The target is the bacterial CRISPR-associated endoribonuclease Cas2.

Target sequence: MFVILVYDIEVKRVAKVLKTCRKYLYWVQNSVFEGEISNANLVKLKLELKSIIDEEKDSVIIYSFRTTRYSNVEIMGIKKGGEDNFL

Starting minibinder sequence: GYEAFRQAVADNAKNDPKVVGLAINFIKEQAEQGVSLEDIKKHLRALPLVSKSLIRLLNRIAERYAEELAAAQ

Modelled complex:
């Protein structure tokens, strides 16, 4: 599946989050990652991120696109950005 | 609509999570209304204050979403 991962992480944790994301996805810019990933590797990535982030302060948003018509949005932590009701 | 989207992107240009979210919503809305992929890309290229790297990602998202809609038919 194709995924886009965007995050807003406090400075003290951001370096480790970036390093973790680079193991699975391609870095686009700043806090934006993209790439094709297996479901198993996406589960591993999410587990690793959960061990790093502070869910009360940090935000990770994952958009996934399957080969079918289904797309999905996942939010880890608080929502900072992401989808808007604008439109 | 499109003008509201452009303004929201301009207002949030330094906030990548917000810009990506706004753009994905716009792409989905446009595609569901039957707007061609080519026209969606024109709208994305015209966004103010968005980097070329981010525009290329948004174009790929639009392409991917169009592929998913076509596969559902």
């Amino acid at each position: 599946m194709f995924v886009i991962l965007v995050y807003d992480i406090e400075v003290k944790r951001v370096a480790k989050v970036l390093k973790t994301c680079r193991k699975y996805l391609y870095w686009v810019q700043n806090s934006v990652f993209e790439g094709e990933i297996s479901n198993a590797n996406l589960v591993k990535l999410k587990l690793e991120l959960k061990s790093i982030i502070d869910e009360e302060k940090d935000s990770v948003i994952i958009y996934s696109f399957r080969t079918t018509r289904y797309s999905n949005v996942e939010i880890m932590g608080i929502k900072k950005g992401g989808e808007d009701n604008f439109l | 609509g499109y003008e509201a989207f452009r303004q929201a992107v301009a207002d949030n240009a330094k906030n990548d999570p917000k810009v990506v979210g706004l753009a994905i919503n716009f792409i989905k809305e446009q595609a569901e209304q039957g707007v061609s992929l080519e026209d969606i890309k024109k709208h994305l290229r015209a966004l103010p204050l968005v980097s070329k790297s981010l525009i290329r990602l948004l174009n790929r998202i639009a392409e991917r979403y169009a592929e998913e809609l076509a596969a559902a038919q």

Every structure and binding outcome here comes from computer prediction, and none has been measured.

## Variant 1

Phe26→Tyr is expected to leave the complex about as strong as it is with the parent, meaning the best design so far. Position 26 lies in the binder's helix 2, and neither ring makes lasting contact with Cas2. The added hydroxyl seems to have little to offer, and we keep the starting design.

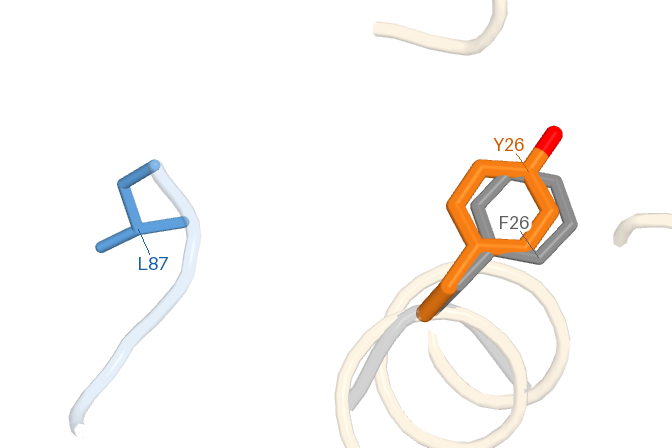
Phe26→Tyr with target Leu87, showing the old side chain in gray, the new one in orange and the target in blue. Only one of the repeated predictions is pictured each time, with dashes for its possible hydrogen bonds; the text follows the consensus of the predictions, so the two can differ.

## Variant 2

Should Asp16→Ser + Gly21→Tyr be adopted, the target is predicted to be held more weakly. In the parent's helix 2, Asp16 hydrogen-bonds to target Gln29 and Asn30 and rests against Val32, while Gly21 just grazes target Tyr63, Gly82 and Glu83. The variant cannot be placed reliably on Cas2. Serine may be too short for those bonds, or tyrosine too large for glycine's space.

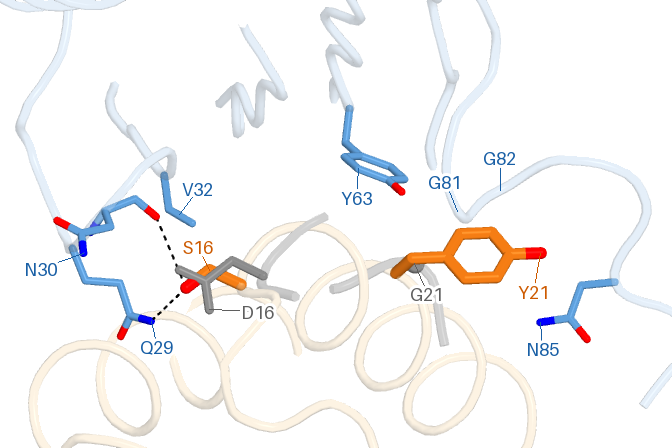
Asp16→Ser + Gly21→Tyr, with target residues including Gln29, Asn30, Val32 and Tyr63.

## Variant 3

Val20→Met + Ile24→Trp is modelled as an affinity-reducing change. Both original side chains extend from helix 2 onto target Tyr63, and Val20 also meets target Val6. The replacements are still hydrophobic but larger, so they may overfill the space against the target's strands. That remains a guess, because the variant's binding geometry is uncertain.

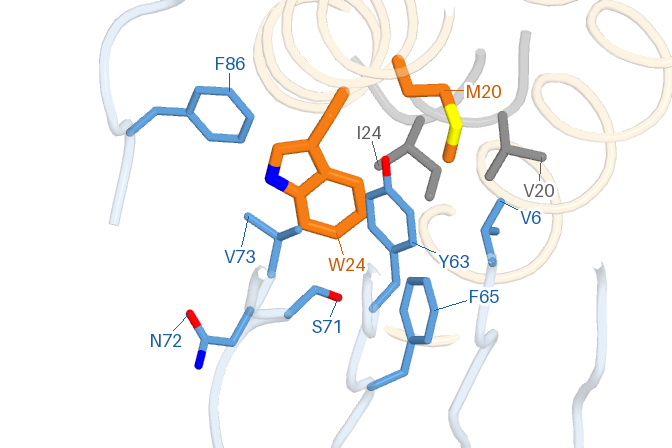
Val20→Met + Ile24→Trp, with target residues including Val6, Tyr63 and Phe65.

## Variant 4

With Ala8→Lys, the binder likely ranks alongside the parent. Ala8, in helix 1, touches Phe86 in the target's C-terminal tail, whereas lysine finds no stable partner. That small contact appears dispensable, but nothing is gained, so the parent stays.

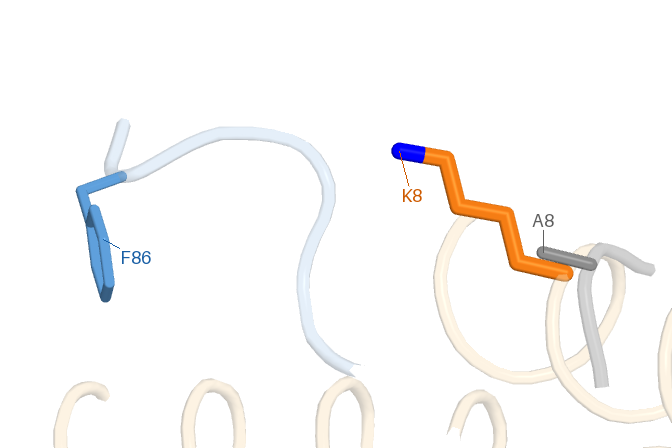
Ala8→Lys, shown with target Phe86.

## Variant 5

After Phe26→Asp, the binder is predicted to hold the target more loosely than the parent does. Phe26 has no lasting target contact to lose, and the variant has no dependable placement, so contacts don't explain this. Since tyrosine is tolerated here, perhaps an aromatic ring supports the binder's own fold in a way that a short, charged aspartate cannot.

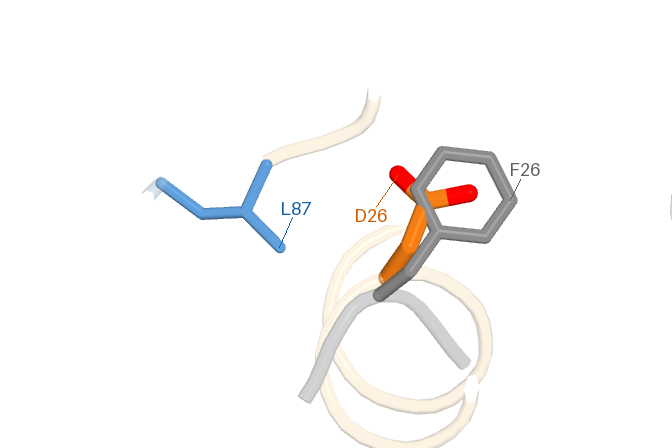
Phe26→Asp laid onto the parent's pose, with target Leu87.

## Variant 6

Applied to the parent, Leu58→Phe + Arg64→Lys favors predicted binding. Both sit in helix 4, and position 58 makes no steady contact before or after. Lys64 keeps arginine's packing against target Phe2 and its salt bridge to Glu36, though here it misses Phe65. Elsewhere, binder Val20 and Leu54 both gain contact with target Val32. The helices may be settling differently, but we can't credit either replacement alone. This pair goes forward in the new parent.

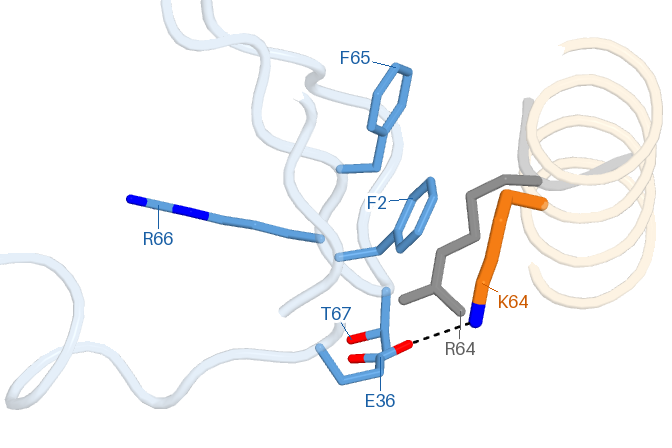
Arg64→Lys, with target residues including Phe2, Glu36 and Phe65.

## Variant 7

Ser53→Tyr + Arg60→His is expected to leave the strength of the complex essentially unchanged. In helix 4, position 53 only brushes target Val28 and Gln29 with either side chain. His60 still leans on target Phe2 but gives up arginine's salt bridge to Glu34, and two helix 2 contacts with target Glu83 disappear. The bridge therefore looks nonessential, at least in this pairing. We keep the parent.

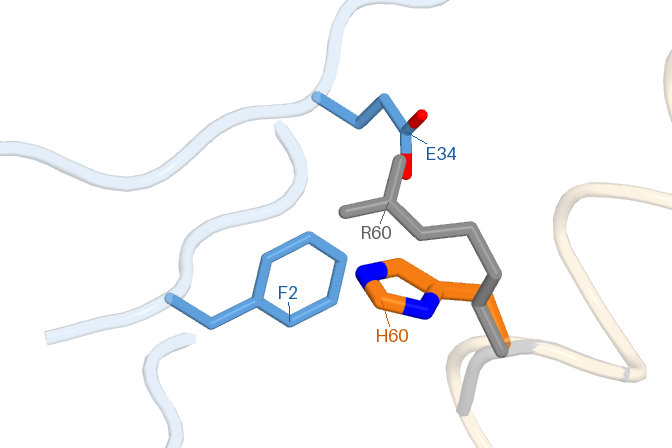
Arg60→His, with target Phe2 and Glu34.

## Variant 8

Should Pro17→Met be adopted, the target is predicted to be held more tightly. Proline, in helix 2, packs only against target Val6. Methionine keeps that contact and reaches Tyr7, Asp8, Ser59 and Ile61 in the target's strands, plus Lys80 and Gly81 in its loop. A long, flexible, nonpolar side chain plausibly fills space that proline leaves empty.

Binder Ile24 and Lys28 also pick up contacts with the target's tail, while a few others go, including the salt bridge from binder Lys18 to target Glu83. Met17 is carried forward.

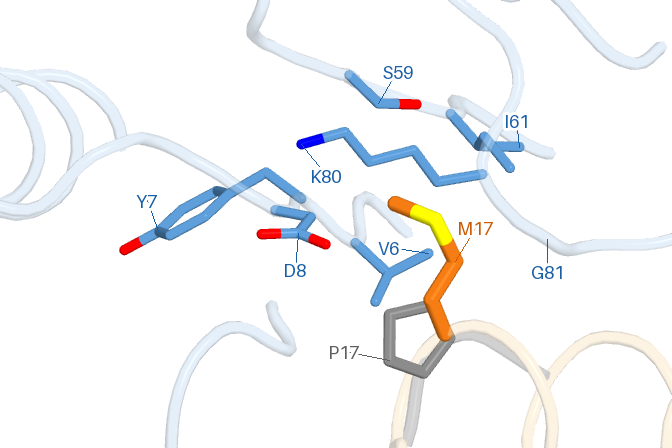
Pro17→Met, with target Val6, Tyr7, Asp8, Ser59, Ile61, Lys80 and Gly81.

## Variant 9

Lys28→Ile is computed to be roughly affinity-neutral. From helix 2, lysine hydrogen-bonds to the backbone of target Asn85 and touches Leu87. Isoleucine cannot form that bond, but lies against both Phe86 and Leu87. Trading a polar contact for a greasy one apparently comes out even, and Lys28 stays.

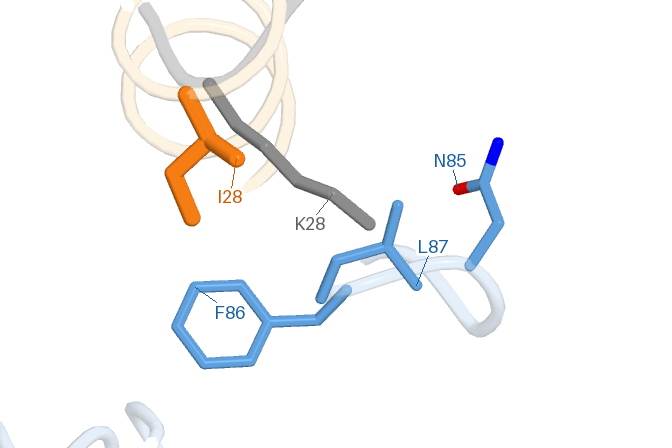
Lys28→Ile, with target Asn85, Phe86 and Leu87.

## Variant 10

With Met17→Ala + Asn25→Leu, the binder ranks below the parent in predicted binding. Alanine touches target Val6 and makes a backbone hydrogen bond to Gly82, but loses the rest of methionine's reach. Further along helix 2, Leu25 drops asparagine's contact with target Glu83. The space vacated at position 17 is the likelier cause, although the two effects aren't separated.

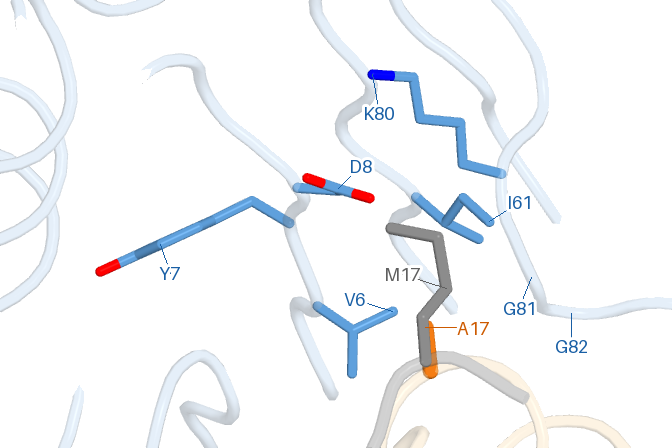
Met17→Ala, with target residues including Val6, Tyr7, Ile61 and Gly82.

## Variant 11

After Met17→Arg + Ser53→Glu, the modelled binder holds on far more loosely than the parent. Arginine packs against target Val6 and Ile61, forms a salt bridge with Asp8 and hydrogen-bonds to Ser59. Yet it loses Tyr7, Lys80 and Gly81, and helix 2 sheds several contacts with the target's tail. Glu53, like serine, only skims the target. Perhaps the new polar bonds cannot repay the cost of partly burying arginine's charge, though glutamate may contribute too.

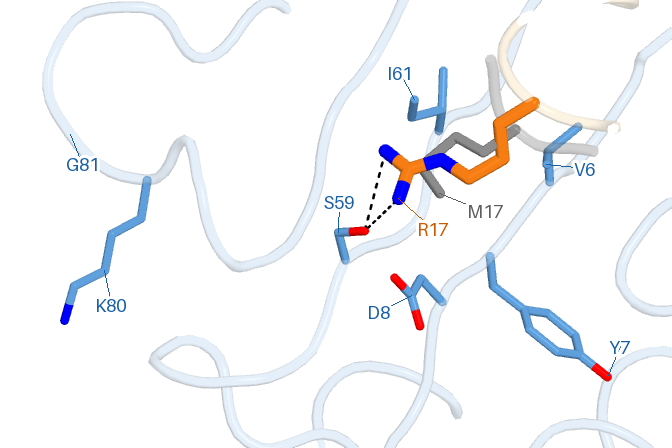
Met17→Arg, with target residues including Val6, Asp8, Ser59 and Ile61.

## Variant 12

Applied to the parent, Ser51→Met + Ser53→Trp strongly disfavors predicted binding. Ser51, in the loop before helix 4, hydrogen-bonds to target Gln29, and methionine offers no lasting contact in its place. Trp53 now lies across target Val28, Gln29 and Val32. Meanwhile, binder Asp16 exchanges its Gln29 bond for one to target Ser31, and binder Leu54 loses both Gln29 and Val32. The bulkier pair seems to disrupt a well-fitted network around target Gln29.

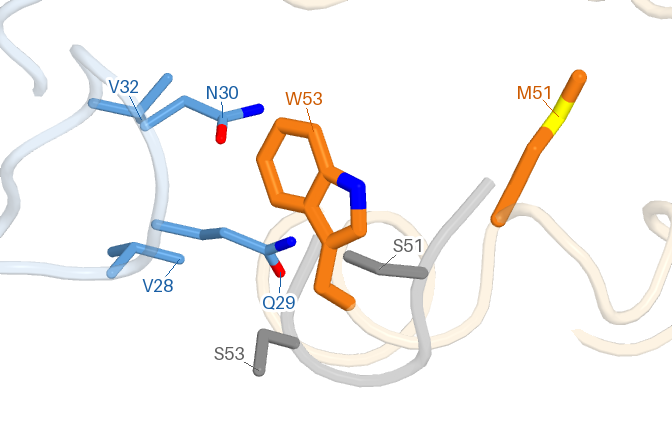
Ser51→Met + Ser53→Trp, with target Val28, Gln29, Asn30 and Val32.

## Variant 13

Leu54→Ser + Lys64→Asp is expected to weaken the complex greatly. In helix 4, Ser54 offers a hydrogen bond to target Gln29 in place of leucine's packing against Gln29 and Val32. Asp64 hardly reaches target Phe2 and loses both Phe65 and the salt bridge to Glu36. Binder Arg60 also loses its bridge to target Glu34. Reduced hydrophobic cover and a negative charge near target glutamates could both be costly.

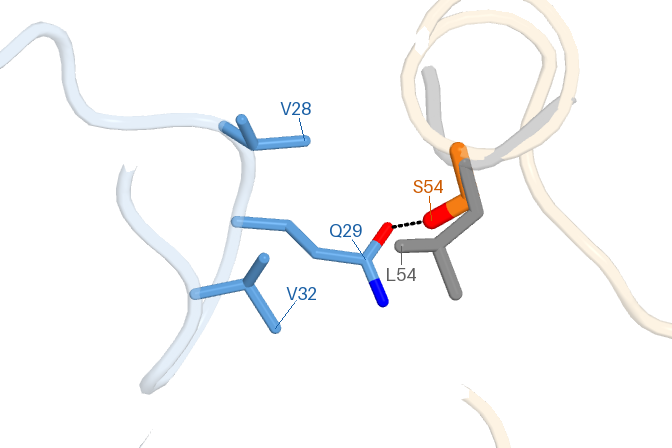
Leu54→Ser, with target Val28, Gln29 and Val32.

## Variant 14

Asp16→Met + Lys64→Asp is predicted to reduce affinity. Met16 retains contact with target Val32 but cannot reproduce the hydrogen bonds to Gln29 and Asn30. Asp64 again forfeits the bridge to target Glu36. Both variants with this charge reversal fall behind, which casts suspicion on it, though neither isolates it. The smaller drop here hints that Met16 is easier to accommodate than Ser54.

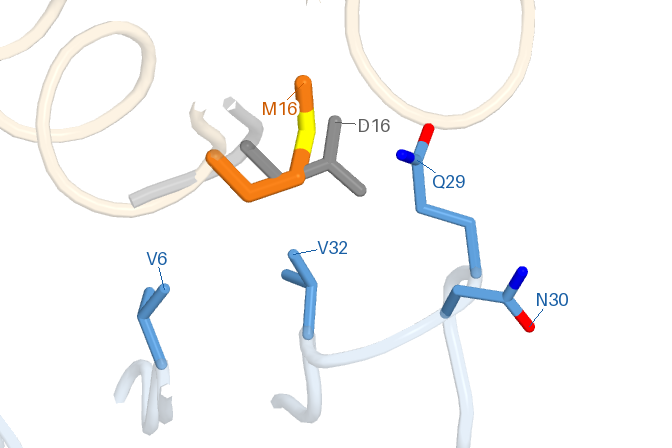
Asp16→Met, with target Val6, Gln29, Asn30 and Val32.

## Variant 15

With Phe26→Tyr + Ile61→Ala, the binder is predicted to rank above the parent. Tyr26 still has no steady target partner. In helix 4, Ala61 keeps target Phe65 but no longer reaches Ile4. Binder Val20 gains target Tyr63 and binder Glu68 gains packing against target Arg66, while some contacts with the target's tail fade.

Tyr26 alone makes little difference in the starting design, which points toward alanine. A small, helix-friendly residue may let helix 4 sit more comfortably on the target's strands. Both replacements enter the parent.

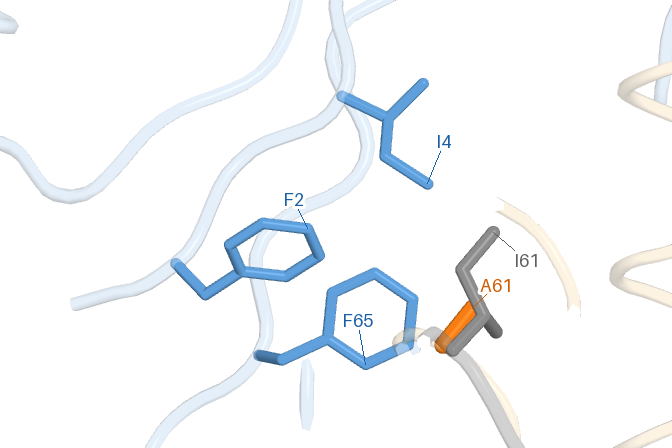
Ile61→Ala, with target Phe2, Ile4 and Phe65.

## Variant 16

After Lys18→Tyr + Ala61→Arg, the binder's computed grip is far looser than the parent's. Tyr18, in helix 2, adds target Lys80 to the existing Gly81 contact, and Arg61 spreads over target Phe2, Ile4 and Phe65. But binder Met17 loses target Lys80, and binder Lys64 loses target Phe2 and the Glu36 salt bridge. The new side chains appear to gain contacts at their neighbors' expense, and neither is kept.

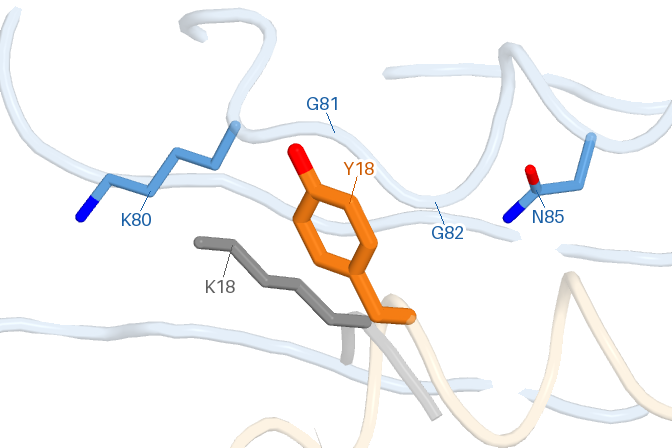
Lys18→Tyr, with target Lys80, Gly81, Gly82 and Asn85.

## What Cas2 wants from a binder

The best design is variant 15, which carries Pro17→Met + Phe26→Tyr + Leu58→Phe + Ile61→Ala + Arg64→Lys. Its interface is modelled with confidence, and its predicted binding is far better than that of the starting design.

Final sequence: GYEAFRQAVADNAKNDMKVVGLAINYIKEQAEQGVSLEDIKKHLRALPLVSKSLIRLFNRAAEKYAEELAAAQ

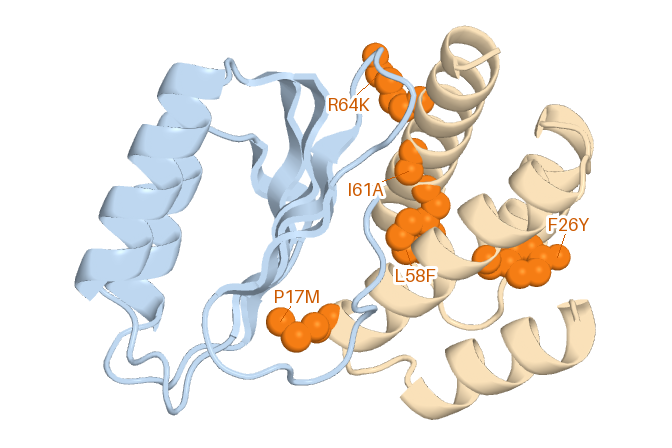
The whole final complex, with Cas2 in pale blue, the binder in pale orange and side chains that differ from the start as orange spheres.

So, helices 2 and 4 carry the interface. On helix 2, the predictions favor a long, uncharged methionine at position 17, reaching between the target's strands and its Lys80 loop. This is the only gain traced to a lone replacement. They also favor keeping Asp16 for hydrogen bonds to target Gln29 and Asn30, and the moderately sized Val20 and Ile24 against target Tyr63.

In and around helix 4, they favor a small, polar Ser51 beside target Gln29, hydrophobic Leu54 on target Val32, a small residue at 61 and a positive charge at 64 facing target Glu36. Binder Leu57, Arg60, Tyr65 and Glu68 extend this face across target Phe2, Ile4, Glu34 and Phe65. Away from the interface, position 26 does best staying aromatic.

The predictions argue against aspartate at binder positions 26 or 64, arginine at 17 or 61, and extra bulk at 20 and 24 or at 51 and 53, though most of these warnings rest on paired replacements. Above all, they favor side chains that fill available space while leaving the Gln29 network and the Glu36 salt bridge on the target intact.